# Fitting an antibody to RuvA

A glycine sits where a loop runs into a helix, just ahead of two lysines, on the surface of RuvA, a Holliday junction branch migration subunit from Aquificales. This surface is the target, and the binder is an antibody Fv. Every structure and binding outcome here comes from computation rather than experiment.

Target sequence: MLEFIEGEVIESTESFAIIFSAGFGIKLYTPYKIHLGKSRIYTYLTFKDETFKLFGFRTSKERDLFIKLTNINGIGVKHAFSILANLSVDEIINSIENQDISLLTSVPGIGKKTAHRIVLELKGKIDFEDEHLIKDVLEALKELGFEKSKALPVVREVIKNTSDIQNIIKYSLQKLTEKS

Starting antibody: VH: DVQLQESGPSLVKPSQTLSLTCSVTGDYGDDDLWSWIRKFPGNRLEYMGYVDDDGDTFYNPSLKSRISITRDTSKNQYYLDLNSVTTEDTATYYCANDREGYWGQGTLVTVSA VL: DIVLTQSPATLSVTPGNSVSLSCRASQSVYLGFHWYQQKSHESPRLLIKYANQRDSGIPSRFRGRGRGTRFRLSINSVETEDFGMYFCQQIYGDPSTFGGGTKLEIK

Backbone model:
Amino acid sequence: MLEFIEGEVIESTESFAIIFSAGFGIKLYTPYKIHLGKSRIYTYLTFKDETFKLFGFRTSKERDLFIKLTNINGIGVKHAFSILANLSVDEIINSIENQDISLLTSVPGIGKKTAHRIVLELKGKIDFEDEHLIKDVLEALKELGFEKSKALPVVREVIKNTSDIQNIIKYSLQKLTEKS
Amino acid sequence: DVQLQESGPSLVKPSQTLSLTCSVTGDYGDDDLWSWIRKFPGNRLEYMGYVDDDGDTFYNPSLKSRISITRDTSKNQYYLDLNSVTTEDTATYYCANDREGYWGQGTLVTVSA
Amino acid sequence: DIVLTQSPATLSVTPGNSVSLSCRASQSVYLGFHWYQQKSHESPRLLIKYANQRDSGIPSRFRGRGRGTRFRLSINSVETEDFGMYFCQQIYGDPSTFGGGTKLEIK
Repeated sequence: MLEFIEGEVIESTESFAIIFSAGFGIKLYTPYKIHLGKSRIYTYLTFKDETFKLFGFRTSKERDLFIKLTNINGIGVKHAFSILANLSVDEIINSIENQDISLLTSVPGIGKKTAHRIVLELKGKIDFEDEHLIKDVLEALKELGFEKSKALPVVREVIKNTSDIQNIIKYSLQKLTEKS
Repeated sequence: DVQLQESGPSLVKPSQTLSLTCSVTGDYGDDDLWSWIRKFPGNRLEYMGYVDDDGDTFYNPSLKSRISITRDTSKNQYYLDLNSVTTEDTATYYCANDREGYWGQGTLVTVSA
Repeated sequence: DIVLTQSPATLSVTPGNSVSLSCRASQSVYLGFHWYQQKSHESPRLLIKYANQRDSGIPSRFRGRGRGTRFRLSINSVETEDFGMYFCQQIYGDPSTFGGGTKLEIK
């Protein structure tokens, strides 16, 4: 229902932010500190035990991972926040898909049983469009003579700001052919 | 808070089994690892292994089949057995929940004829 | 095994000055990394957990930084009670391993 709130972040701590938008000061529970100033915060509204809570994230992927994590029996907000505060989206996906228990347990509050449960419940169930898109772009760049290993970091940088495949290829080619 | 206290002999003869007890008090979680760690003369620390809440264990390969770590949940205790000791096993032995940073006081065990 | 290399082995400092201790891992341990202080005849005292989180009751003059293979412990305005041994530990791999220690001593 509520996808995001766009406005001015006027207060932020490690656990919440206050965003000013359309005359309202809105408190969002967040896993991390958000820079003050103009921002778009992706939201997730819950109603549980007669209480509304509004969660906020820097990206929709982080919100979607939060939802997937907290839907696991025995995995709560504290676990999910700790994971999102300390691991990137790519690190979380790679840990789950490669069954890297040690990476997950390197996160505060995530023990071996919790890490195993996360992997068990989520392996093969995380399917973000960007990972398919990255694969397609890399195949296109390989056909143009660029090694996937050299192109990958460039493509990952470009895709952060662009979702259109033709523009991703165009900007990736520009960066790969530039002299430093 | 969690408190840990080691108990057992301070002198063990070579070839015997070193047996230590860790007594645990306080509030502890279900996903904790209960470890034994030793400090050799010269300040080198060695992680020996752990037992979890289900009784599953990990042992440092350097200790192979000489080590056994067990627990008794009814007594809030866990145990170290180290078989076939030599003088190289002389160390201060700690029980610990090292992921949460709780360490026992340590007990010096000397292996000497 | 993941090798942790601490440097320097000994660090002499006048109280009031600031210091930085280093620990390097032979492979990435991400945030699975602790700093301890150990004074003579005492058990290890956890200072920094998970690379950058001060444990409860640890003064703000202690600060941990790092991720992956390179970690530092900073002590701003060293106090007389800060002298002793400092150890790093990785909890990422099995077995967990420790650094060789840094002795912080009065100049």

Numbering runs sequentially along each chain, not by an antibody scheme. Each design is compared with its parent, the best design so far.

## The central patch around target S106

If light-chain Y50N were made, would binding suffer? Yes, predicted binding suffers greatly, and the parent stays. The tyrosine rests against target S106, V107 and P108. Asparagine keeps P108 and hydrogen-bonds to the S106 backbone, but gives up V107. A new polar bond apparently cannot replace the ring's broad surface.

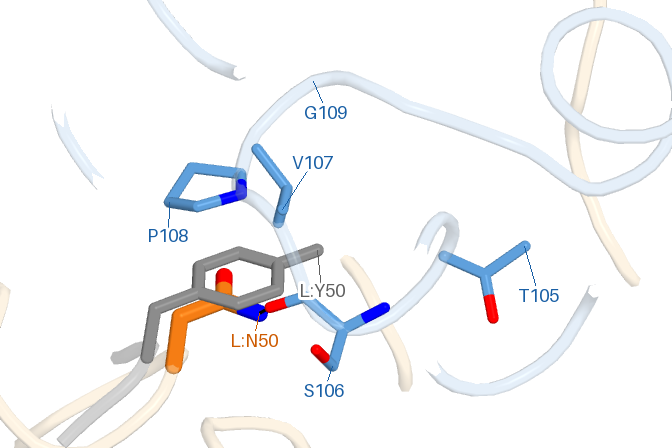
Light-chain Y50N beside target S106, V107 and P108, with the old side chain gray, the new one orange and target residues blue. Throughout, dashed lines are the polar contacts of just the one model drawn; the description keeps to bonds found in a majority of the models.

Does heavy-chain D53N + D98A with light-chain G32A compromise binding? Yes, modelled binding is compromised. The light-chain alanine settles against target S106, while neither mutated heavy-chain residue holds a contact. Elsewhere, heavy-chain L33 and Y50 leave target K112, and light-chain Y92 loses its backbone hydrogen bond to target S102. These losses may outweigh the gain, though no single mutation can be blamed.

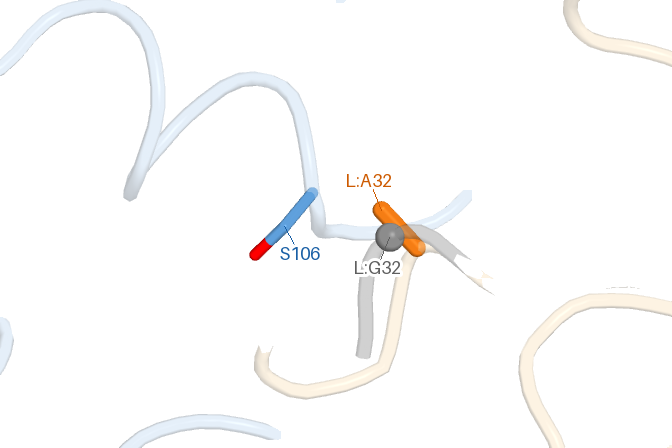
Light-chain G32A beside target S106.

Does heavy-chain L33E with light-chain V29I + L31F strengthen, weaken or preserve binding? It strengthens it, by this estimate, and all three mutations enter the parent. Their contacts hardly change: heavy-chain E33 lies against target K112, light-chain F31 meets target N86, and light-chain I29 grazes target S106. Glutamate may suit the lysine's positive charge, but no salt bridge appears, and the contacts leave the gain unexplained.

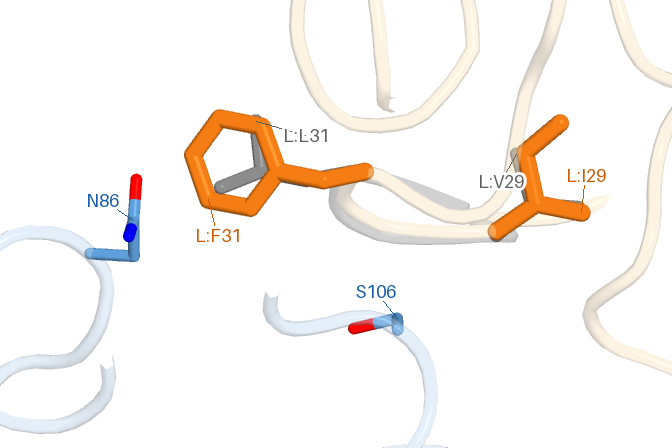
Light-chain V29I + L31F with target N86 and S106.

## The helix tip and the flank around target S102

Which way does heavy-chain D31N with light-chain F31I + G32E shift affinity? Downward; predicted affinity drops steeply, and no reliable binding arrangement emerges. In the parent, heavy-chain D31 hydrogen-bonds to the target backbone from G111 through T114. The start of a helix exposes amide groups that welcome a negative charge, which asparagine lacks. Crowding by the light-chain glutamate near target S106 could also contribute.

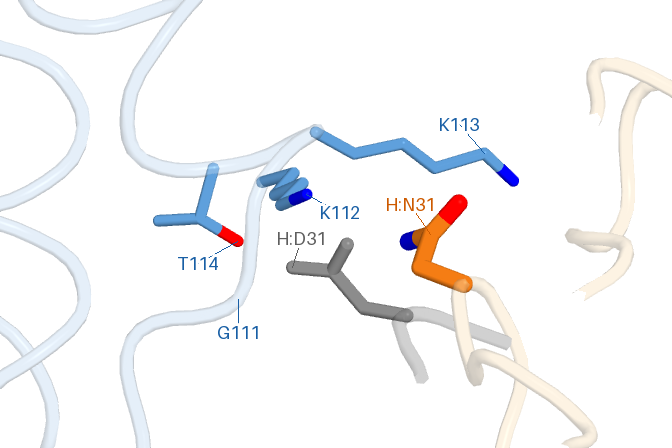
Heavy-chain D31N laid onto the parent's pose, with target G111 through T114.

Would binding suffer with light-chain Y92S? No, it is predicted to improve, and this design becomes the parent. The tyrosine leans on target S102 and makes a backbone hydrogen bond there; serine hydrogen-bonds to S102 without the bulk. Heavy-chain D52 and D56 gain salt bridges to target K113, and heavy-chain R99 gains packing against target T105, although light-chain F31 and Q53 loosen from target N86 and P108, respectively. Removing the ring may let the heavy chain seat better.

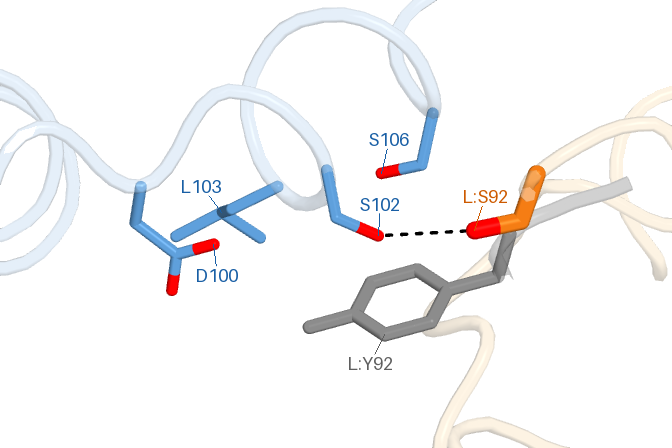
Light-chain Y92S among target D100, S102, L103 and S106.

Is binding compromised by heavy-chain D31E with light-chain Y30L? Yes, severely in the prediction, which cannot place the antibody with confidence. The parent's heavy-chain D31 grips the helix tip, while its light-chain Y30 hydrogen-bonds to target D100 and covers D100, S102 and L103. Glutamate adds length and leucine removes both ring and hydroxyl, so either could be responsible.

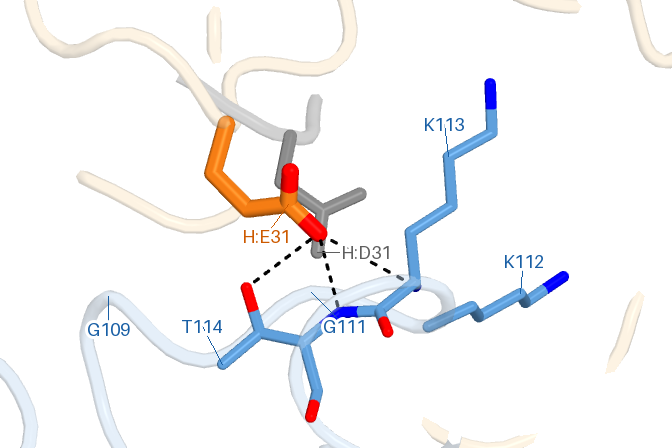
Heavy-chain D31E near target G109 and G111 through T114.

What is your best estimate for heavy-chain D31E with light-chain Y30F + F31S: stronger, weaker or preserved binding? Much weaker, as computed. The glutamate reaches target G111 and T114 but misses K113, suggesting that charge alone does not make the fit. Phenylalanine keeps target S102 and L103 but, lacking a hydroxyl, loses D100. Serine only brushes target S106, where the parent's light-chain F31 now rests. The cost cannot be divided among the three.

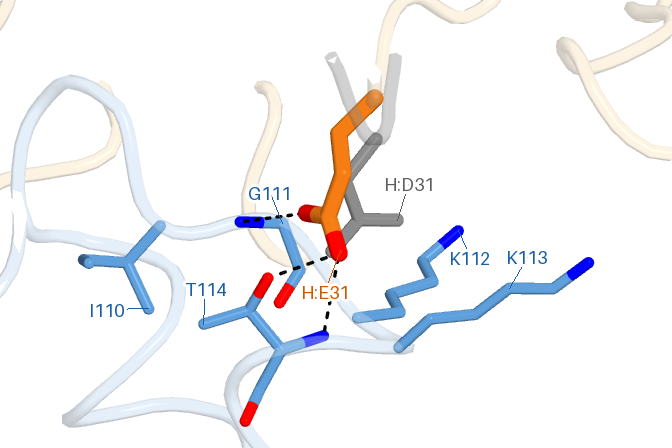
Heavy-chain D31E with target I110 through T114.

## The rim and the helix tip

In which direction does heavy-chain G29D with light-chain Q53T move affinity? Downward; affinity is expected to drop. Heavy-chain position 29 makes no lasting contact either way, and threonine loses the glutamine's faint touch on target N86 and P108. Heavy-chain E33 even gains a salt bridge to target K112, so the contacts explain little. Glycine's flexibility may matter to the loop carrying heavy-chain D31.

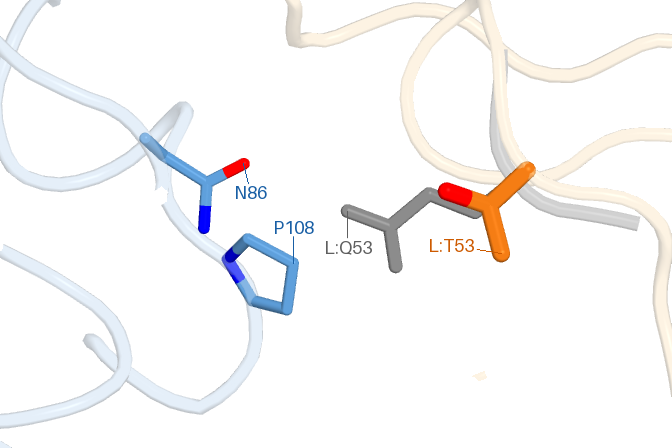
Light-chain Q53T near target N86 and P108.

If heavy-chain G29D were paired with light-chain I91F, would binding suffer? Yes, modelled binding suffers. The aspartate again finds no partner, and phenylalanine merely skims target T105, where isoleucine has no stable contact. Heavy-chain R99 loses its packing against target G111, and light-chain S92 its hydrogen bond to target S102. The shared G29D is a suspect, but is not tested alone.

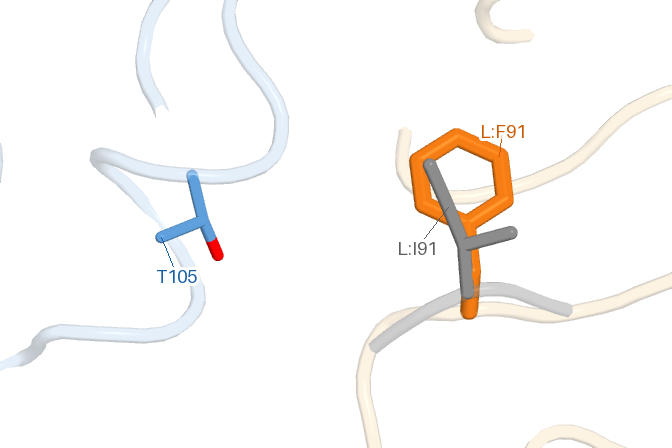
Light-chain I91F beside target T105.

Can you tell whether heavy-chain D31H compromises binding? It does, by prediction. Histidine barely reaches target T114, surrendering the aspartate's hydrogen bonds to the G111, K113 and T114 backbone and the T114 side chain. Heavy-chain Y50 also loses a hydrogen bond to target K112. This lone mutation supports the inference that the helix tip prefers a short, acidic side chain.

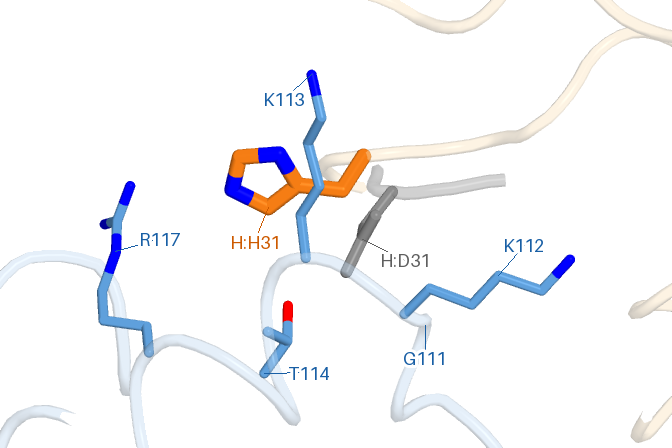
Heavy-chain D31H with target G111 through T114 and R117.

## The stretch from target S102 to P108

Does light-chain G32S + S92G strengthen, weaken or preserve binding? It strengthens it, by the computed estimate, and both mutations are carried forward. Light-chain S32 sits against target S106, which glycine only grazes, while light-chain G92 gives up the hydrogen bond to target S102. Heavy-chain D56 and R99 also lose bonds to target K113 and the I110 backbone, respectively. Filling a small gap may outweigh these losses, but neither mutation can take sole credit.

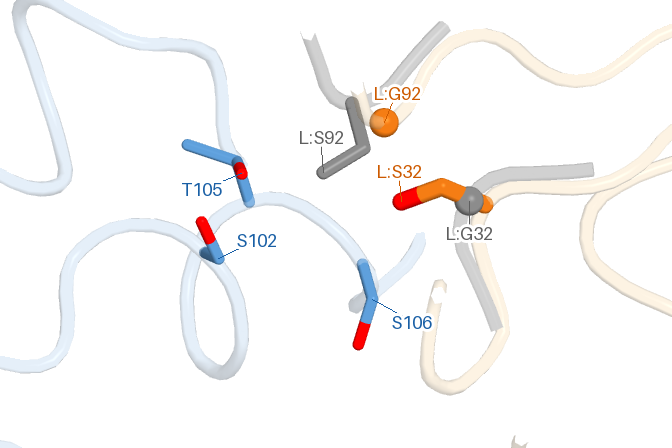
Light-chain G32S + S92G with target S102, T105 and S106.

Which way would you expect light-chain I29M + Y50W to shift affinity? Downward; predicted affinity falls. Methionine, like isoleucine, scarcely meets target S106. Tryptophan keeps target S106 and P108 but loses V107. The two heavy-chain bonds just lost return, while heavy-chain E33 leaves target K112. The larger ring may fit this surface less well, although methionine could share the blame.

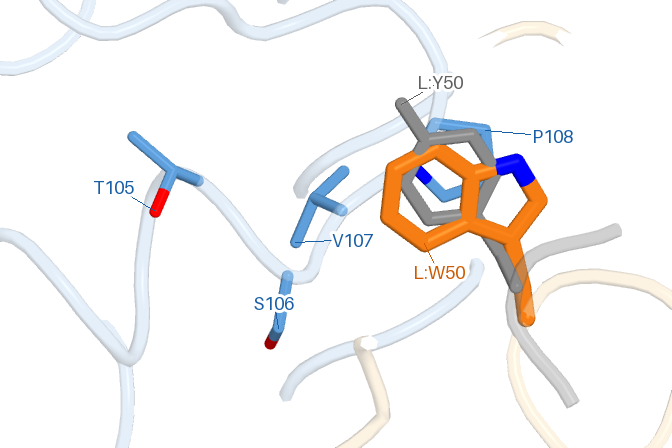
Light-chain Y50W beside target T105 through P108.

If light-chain F31N were made, would binding suffer? Yes, it is expected to. Asparagine replaces the ring's packing against target S106 with a hydrogen bond. Heavy-chain D56 regains its salt bridge to target K113, but light-chain Y50 slips off target V107. Here too, a broad nonpolar surface seems worth more than a small amide.

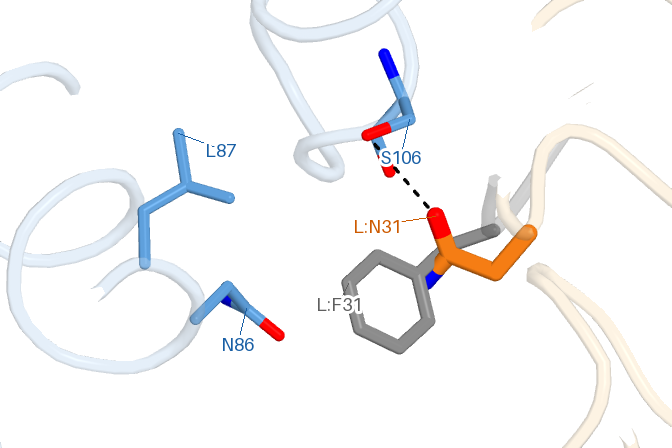
Light-chain F31N with target N86, L87 and S106.

## The span from target D100 to K112

Does heavy-chain Y50D + R99Q with light-chain I29Y compromise binding? Yes, predicted binding is badly compromised, with no trustworthy pose to inspect. In the parent, heavy-chain Y50 hydrogen-bonds to target K112, heavy-chain R99 bonds to the target T105 backbone and lies against G111, and light-chain I29 brushes target S106. The shorter heavy-chain replacements may fail to reach, or the added tyrosine may crowd its loop.

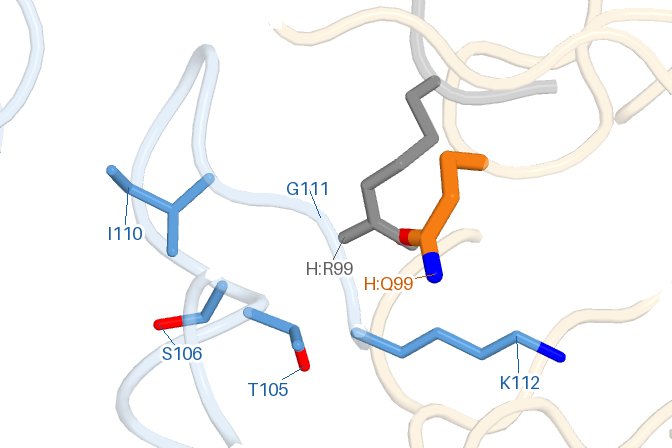
Heavy-chain R99Q among target T105, S106, I110, G111 and K112.

Would you estimate that light-chain Y30K + Y50Q strengthens, weakens or preserves binding? It weakens it greatly, by this estimate, and the antibody's placement becomes uncertain. The parent's tyrosines cover separate target patches: D100, S102 and L103 for the first, and S106 through P108 for the second. Lysine could in principle pair with target D100, but flexible polar side chains probably cannot replace both rings.

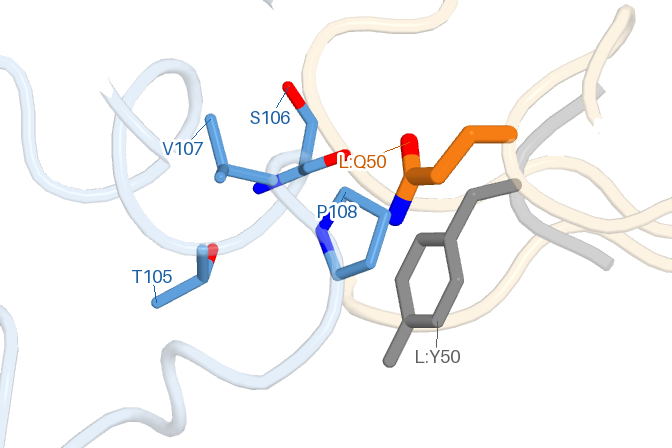
Light-chain Y50Q laid onto the parent's pose, with target T105 through P108.

## The whole interface

The best design combines heavy-chain L33E with light-chain V29I + L31F + G32S + Y92G, the last reached by way of serine. It is predicted to bind far better than the start, with a confidently modelled interface.

Its sequence: VH: DVQLQESGPSLVKPSQTLSLTCSVTGDYGDDDEWSWIRKFPGNRLEYMGYVDDDGDTFYNPSLKSRISITRDTSKNQYYLDLNSVTTEDTATYYCANDREGYWGQGTLVTVSA VL: DIVLTQSPATLSVTPGNSVSLSCRASQSIYFSFHWYQQKSHESPRLLIKYANQRDSGIPSRFRGRGRGTRFRLSINSVETEDFGMYFCQQIGGDPSTFGGGTKLEIK

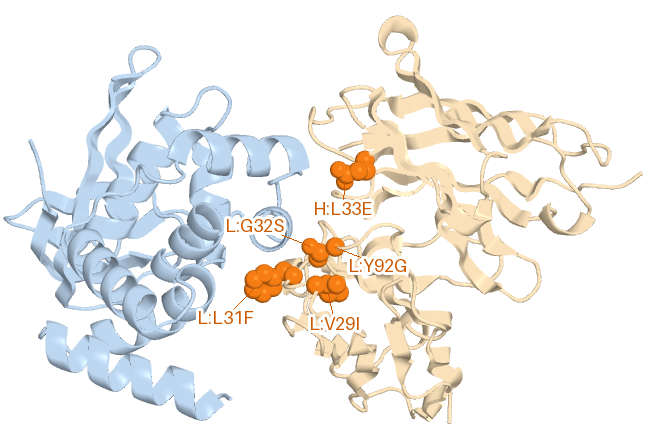
The final complex, with the target pale blue, the antibody pale orange and side chains that differ from the start as orange spheres.

The predictions favor an aspartate at heavy-chain 31, bonded to the helix tip at target G111 through T114. Around it, heavy-chain D54 pairs with target K113, while light-chain D94 and heavy-chain E33 and Y50 meet target K112. Long arginines extend the interface, heavy-chain R99 to the target T105 backbone and light-chain R67 to target E91.

On the light chain, they favor tyrosines at 30 and 50, phenylalanine at 31, and a small residue at 92, best as glycine alongside serine at 32. They argue against lengthening or neutralizing heavy-chain D31 and against trading the light-chain rings at 30, 31 and 50 for polar side chains, even where the trade brings a new hydrogen bond.